Scientist: The target is a transposase IS200-like domain-containing protein from Lentisphaerota, possibly a single domain of it, and the binder is a nanobody, numbered sequentially along its chain.

Target: MPDWPHSPVHRLSERGAYMVTSGTYHRELLLNSHRKLTFFQDCLFDISKEFGWNLQAWAVMGNHFHFIASSPENPGNLRTFISKLHTLTSKKFNEMDNSQGRRVWYQYYDSHITYPQSYFARLKYVHNNPAHHGIVPVSEEYDWCSAAWFKRTSDKSFAGTVESFKTDNLNVYDDF

Starting nanobody: EVQLVESGGGLVQAGGSLRLSCVASGITDGLDNVAWYRQPPGNERDWVATILFDRTGYADSVKGRFTVSRDNAKNTLYLQMNSLEPEDTATYYCWDGFLNIWGQGTLVTVSS

The two are predicted to dock like this:
């Protein structure tokens, strides 16, 4: 017996904000140059736009990335989006490293962000990720993270709200 | 061009109720990440409530007393404020979080 007594076509639990995490195979530090990090970030921008995902935050690290984005009406194209991102960046990185056929990416994880407090906490988490991993003393110094962009472009009140939330109870895979 | 206009502010006695409205013009995709903030006299803007797609969230200080809602057919965000306290006195602003656009605010004064 169906338990959907209201409109089944536009269920709000499907359209939404999502956090995506992906790491390199065996956590190898394969994004080990400014050129690779920039190429990945440019691909992320172009491909997310192509698939209708609006980026809210991102951090691209030497062996993994996180991003938060709002979905198109049906988020089912996320698999194709990430597959294209993995394929194009794998091909480029293997060409640069003369390592054709190397497996670059392992898999990805996605989380539907269902509550505003979780959204604020996850924005903070992503923006703090470069500092969390000890790459820079403050994340705004890292060119492949949205932290500097967020500080420059966000209203002070919203940024203060984001900073007020704790990140210690988030269910985010970050064993990198 | 998107604009947000708040209304419904005024003077109310403690324990009373008030309903704020925020009309959005120029929005074509609905009100998917929208919020109320408030700025007490001489203070920073504080987060009050958010609608993120189909979920709501509230600051601890207003939980149980305030209800945020929306009517996408009218492109309008609402804040129902019950059991008002003098500490709720502030200018209330609506905000679209994806567009980063603020309204001009509506003043709520709660007298003892």

How does it sit?

Colleague: The structures are computed, and every statement about binding is a prediction from a modeled interface, not a measurement. In the nanobody's CDR1, Asp32 forms a salt bridge with target Arg15. In CDR2, Phe53 lies against target Arg15, Gly16 and Ala17, while Thr50, Leu52 and Arg55 cover the target stretch from Thr114 to Tyr119. Framework Tyr37, Trp47 and Trp102, with CDR3 Trp95, meet a largely helical surface that includes target Phe120, Ser157, Phe158 and Thr161. CDR3 Phe98 rests on target Gln56 and Ser70.

Scientist: What happens with Leu52Val and Phe53Tyr together in the nanobody's CDR2?

Colleague: The calculation strongly disfavors that mutant. In the parent, meaning the best design so far, Leu52 contacts target Pro116 and Tyr119, and Phe53 covers Arg15 through Ala17. The mutant has no reliable binding arrangement. Valine may be too short, or tyrosine's hydroxyl hard to accommodate, but the pair doesn't separate those possibilities.

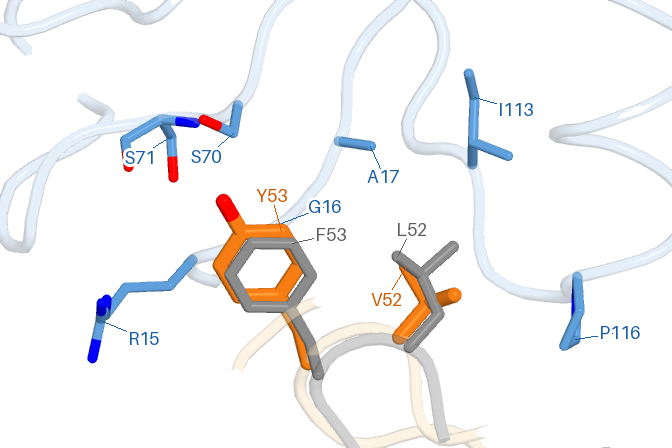
Phe53Tyr and Leu52Val near target Arg15, Ala17 and Pro116, with old side chains in gray, new ones in orange and target residues in blue. Throughout, dashed lines are the polar contacts of just the one model drawn; only those that persist from model to model count as bonds in the text.

Scientist: And Asn33Gly in CDR1 with Leu52Tyr?

Colleague: A large predicted loss. Asn33 only grazes target Tyr119 in the parent, while Leu52 sits against both that ring and Pro116. Again the model cannot place the nanobody with confidence. Tyrosine could crowd the site, or glycine could loosen CDR1.

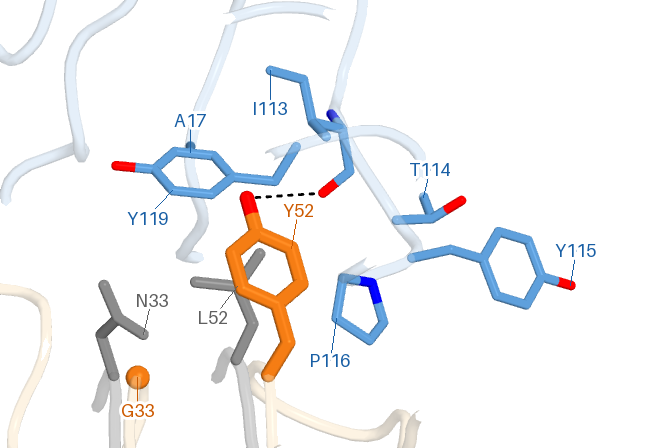
Leu52Tyr and Asn33Gly with target Ala17, Pro116 and Tyr119.

Scientist: How about Gly57Thr in CDR2 with Phe98Glu in CDR3?

Colleague: Predicted affinity decreases sharply. Gly57 lightly brushes target Pro116 and Gln117, and Phe98 meets the strand residues Gln56 and Ser70. No dependable complex emerges for the mutant. Threonine adds a branched side chain where there was none, and glutamate brings a charge toward uncharged partners, so either could be responsible.

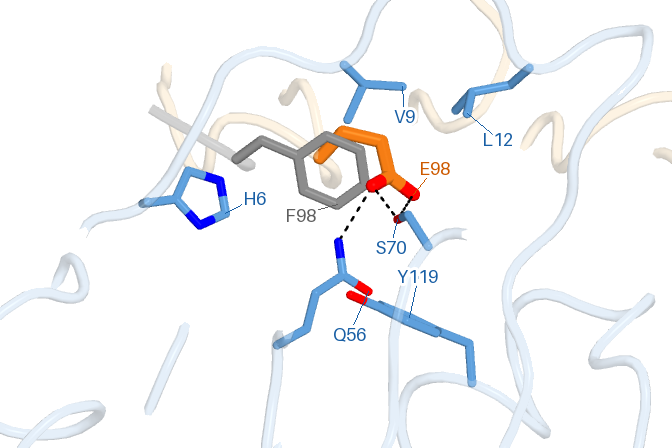
Phe98Glu with target Gln56, Ser70 and Tyr119.

Scientist: What does Phe53Gly do alone?

Colleague: It is predicted to impair binding severely. The ring that covers target Arg15, Gly16 and Ala17 is gone, and the nanobody's placement becomes uncertain. Small residues such as glycine and alanine leave a shallow surface that a flat ring can cover well, so I infer that Phe53 is an anchor.

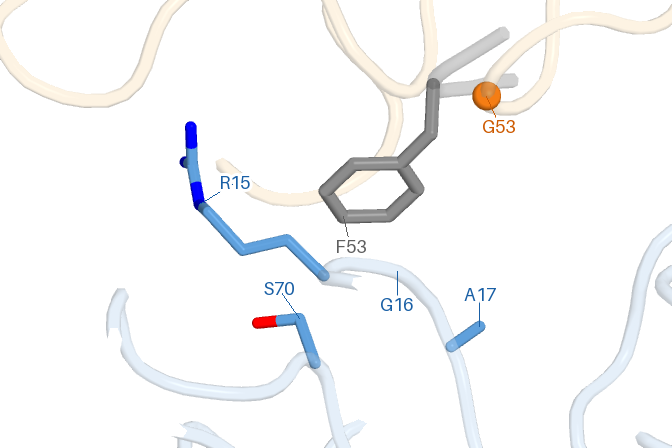
Phe53Gly with target Arg15, Gly16, Ala17 and Ser70.

Scientist: What about Asp32Tyr in CDR1?

Colleague: That is expected to reduce affinity. The salt bridge to target Arg15 gives way to a tyrosine that lies against the arginine and hydrogen-bonds to it. Nanobody Asp29 picks up a salt bridge to Arg15, but apparently doesn't compensate. A negative charge at position 32 itself seems to suit that arginine better.

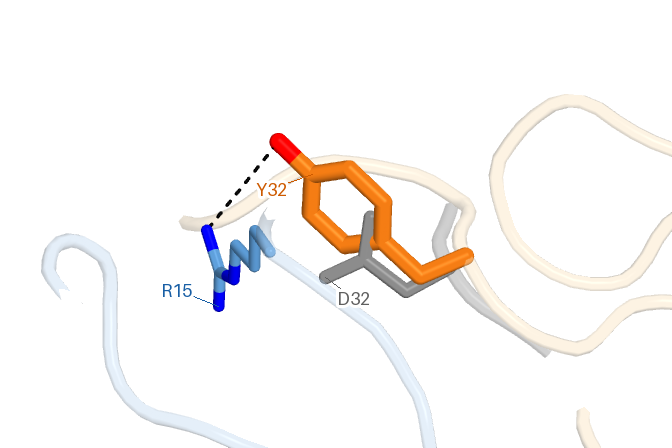
Asp32Tyr with target Arg15.

Scientist: Suppose Asn33Leu in CDR1 comes with Asp54Gly in CDR2?

Colleague: A predicted gain, and this mutant becomes the parent. Where asparagine only skims target Tyr119, leucine settles against it, a natural pairing of a nonpolar side chain with an aromatic ring. Nanobody Thr50 also gains contact with target Phe120. Position 54 makes no persistent contact before or after, though glycine might ease the CDR2 turn. Neither mutation can take the credit alone.

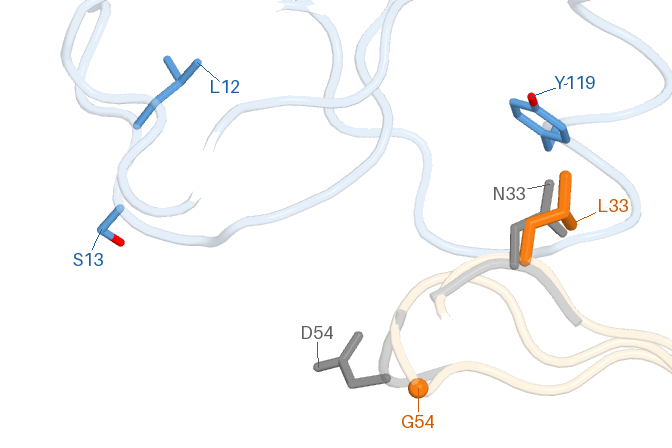
Asn33Leu and Asp54Gly with target Leu12, Ser13 and Tyr119.

Scientist: From that parent, what do Leu33Tyr and CDR2's Arg55Lys give?

Colleague: The pair is disfavored by the calculation. Tyr33 keeps the contact with target Tyr119 and reaches Phe158, while Lys55 keeps Thr114 and adds a salt bridge to Glu14. However, nanobody Thr50 loses target Phe120, and Phe98 loses target Gln56. The bulkier ring may shift the fit, though lysine could contribute too. New local contacts can come at a cost elsewhere.

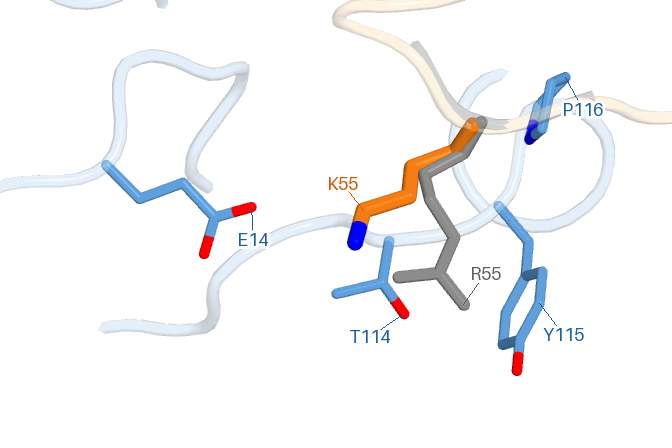
Arg55Lys with target Glu14, Thr114, Tyr115 and Pro116.

Scientist: And Phe53Trp?

Colleague: Predicted affinity decreases. In this parent, Phe53 touches target Ser70 as well as Arg15, Gly16 and Ala17. Tryptophan keeps the others but gives up Arg15, and nanobody Phe98 loses its contact with Ser70. The larger ring apparently fits less well, so being aromatic isn't sufficient.

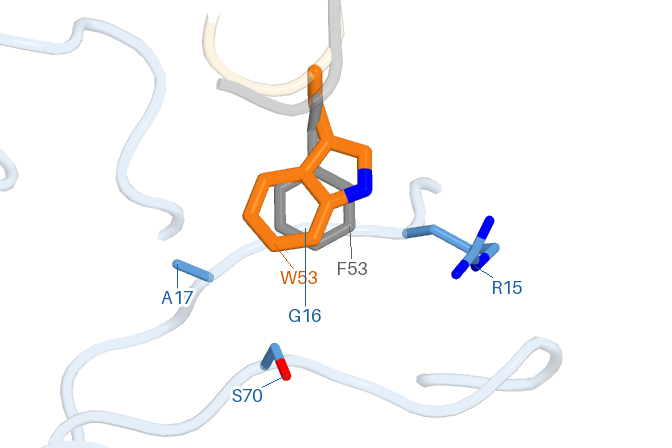
Phe53Trp with target Arg15, Gly16, Ala17 and Ser70.

Scientist: What about Phe53Arg?

Colleague: It is expected to reduce affinity greatly. The model finds no trustworthy arrangement, so there are no new contacts to compare with those of the ring. Plausibly, a flexible, charged chain covers target Gly16 and Ala17 poorly, and its positive charge is unwelcome beside Arg15.

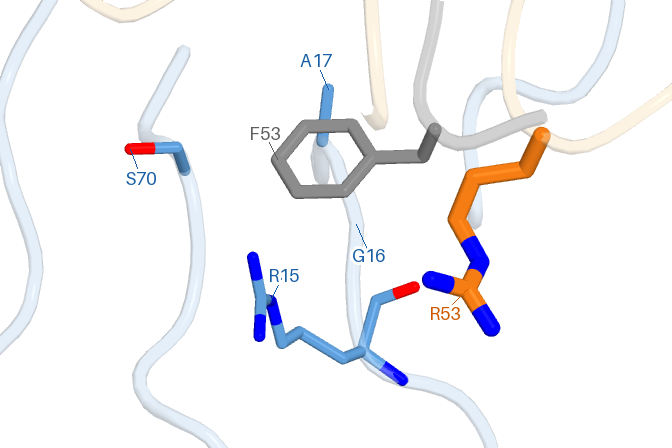
Phe53Arg with target Arg15, Gly16, Ala17 and Ser70.

Scientist: How does Phe98His fare in CDR3?

Colleague: A predicted loss. Phenylalanine leans on target Gln56 and Ser70, whereas histidine makes no lasting contact with the target. A more polar ring may be poorly suited to this spot, but the mutant doesn't establish that the lost contacts cause the drop.

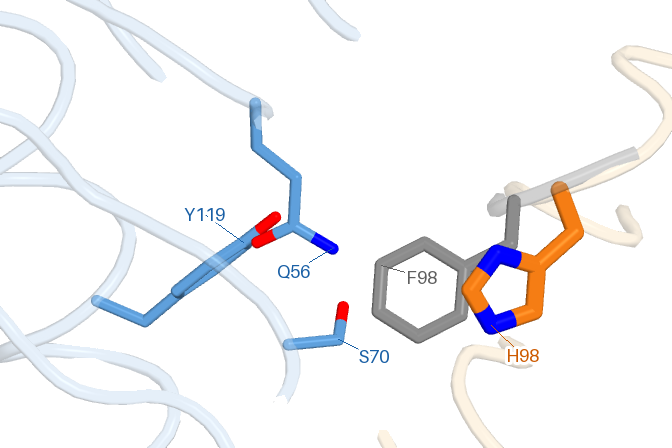
Phe98His with target Gln56, Ser70 and Tyr119.

Scientist: And Thr56Pro in the nanobody's CDR2?

Colleague: It is predicted to improve binding, so it joins Asn33Leu and Asp54Gly in the parent. Threonine just brushes target Pro116 and Gln117, proline brushes only Pro116, and nanobody Phe98 loses target Ser70. Those contacts don't explain the gain. Proline restricts the backbone, so it might hold CDR2 in a suitable shape.

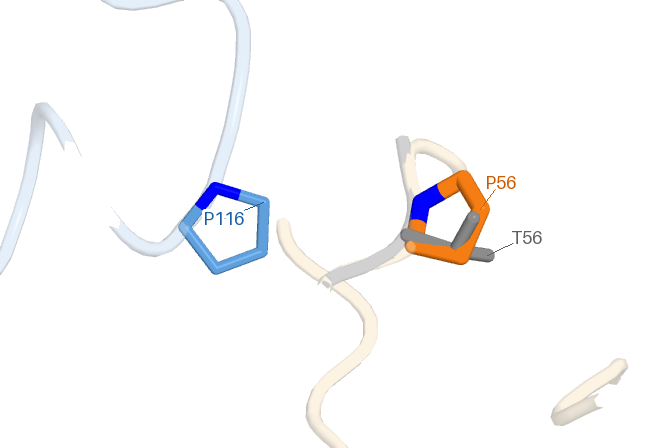
Thr56Pro with target Pro116.

Scientist: What follows from Phe53Val with Tyr58Leu, both in CDR2?

Colleague: A steep predicted loss. Valine retains target Arg15 and Gly16 but no longer reaches Ala17 or Ser70, although nanobody Leu52 picks up Ala17. Position 58 goes from a glancing contact with target Gln117 to a hydrogen bond through its own backbone. Reduced coverage at 53 would fit the earlier mutants, but Tyr58Leu may share the cost.

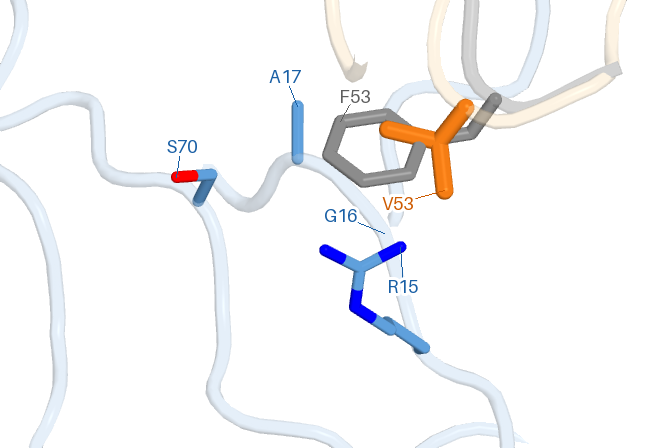
Phe53Val with target Arg15, Gly16, Ala17 and Ser70.

Scientist: And Phe53Asp with the same Tyr58Leu?

Colleague: That too is strongly disfavored by the calculation. Aspartate trades the ring's broad contact for a hydrogen bond to the backbone of target Ala17, and Leu58 again bonds to Gln117 through its backbone. Nanobody Trp95 loses target Asp155, and Phe98 loses target Gln56. Polar bonding seems a poor substitute for the ring, with the same caveat about position 58.

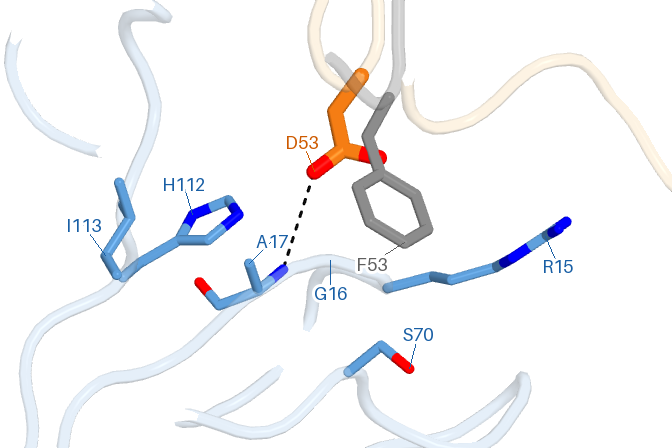
Phe53Asp with target Arg15, Gly16, Ala17, Ser70 and His112.

Scientist: What about Asp32Val with Arg55Lys?

Colleague: They are predicted to impair binding. Valine cannot form aspartate's salt bridge and hardly reaches target Arg15. In this parent, Arg55 has a salt bridge to target Glu14 and contacts Thr114, while lysine lies along Thr114 and Tyr115 without that bridge. Both charge pairs disappear together. Asp32Tyr makes me suspect position 32, but this mutant doesn't isolate it.

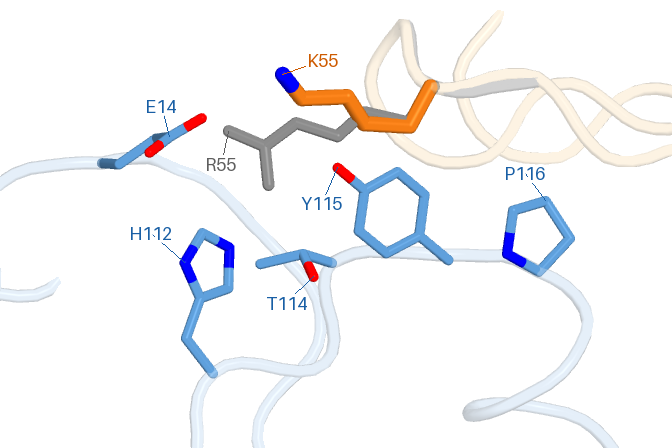
Arg55Lys with target Glu14, Thr114 and Tyr115.

Scientist: What does Arg55Ser do by itself?

Colleague: Predicted affinity is essentially unchanged, and the parent keeps arginine. Serine gives up the salt bridge to target Glu14 but hydrogen-bonds to the backbone of Thr114, and nanobody Phe98 regains target Ser70. Either these offset the loss or the bridge contributes little. A positive charge at 55 appears optional.

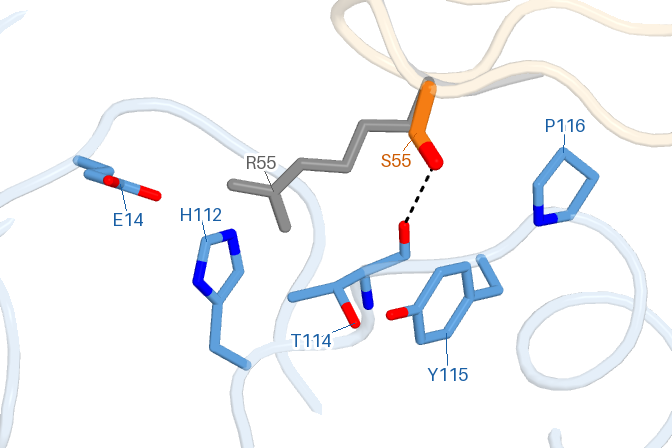
Arg55Ser with target Glu14, Thr114 and Tyr115.

Scientist: And Phe98Gly?

Colleague: The calculation is about indifferent to it, so the parent stays. Phe98 touches only target Gln56 here, and glycine makes no sustained contact. The ring therefore seems dispensable in this parent. Histidine's loss came in an earlier one, so it may reflect either that background or a cost of placing a polar group here.

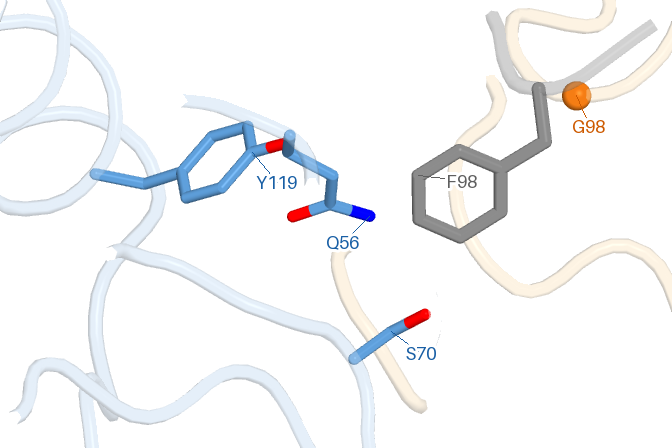
Phe98Gly with target Gln56, Ser70 and Tyr119.

Scientist: Which design comes out best overall?

Colleague: The one carrying Asn33Leu, Asp54Gly and Thr56Pro. It shows a large predicted gain over the start, with a confidently modeled interface.

Final nanobody: EVQLVESGGGLVQAGGSLRLSCVASGITDGLDLVAWYRQPPGNERDWVATILFGRPGYADSVKGRFTVSRDNAKNTLYLQMNSLEPEDTATYYCWDGFLNIWGQGTLVTVSS

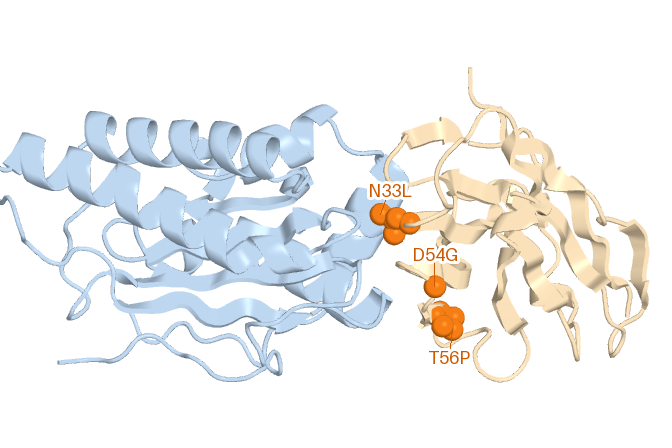
The whole final complex, with the target in pale blue, the nanobody in pale orange and side chains that differ from the start as orange spheres.

Scientist: So what does this target want from a binder?

Colleague: The predictions favor phenylalanine at nanobody position 53, covering target Arg15, Gly16, Ala17 and Ser70, and aspartate at 32, paired with target Arg15. They favor Leu33 near target Tyr119 together with Gly54, and proline at 56, perhaps for loop shape. Leu52 against target Pro116 and Tyr119 looks worth keeping, although its replacements appear only in pairs.

Nanobody Tyr37, Trp47, Trp95 and Trp102 supply aromatic contact with the largely helical face around target Phe120, Ser157, Phe158 and Thr161, and Thr50 meets target Pro116 and Phe120. None of them is mutated, so their importance is inferred from the structure. Position 55 tolerates serine, and 98 tolerates glycine.

The predictions argue against smaller, larger or charged replacements for Phe53, against removing the charge at 32, and against histidine at 98. They also caution against judging a mutation by an added hydrogen bond or salt bridge when it costs contact elsewhere.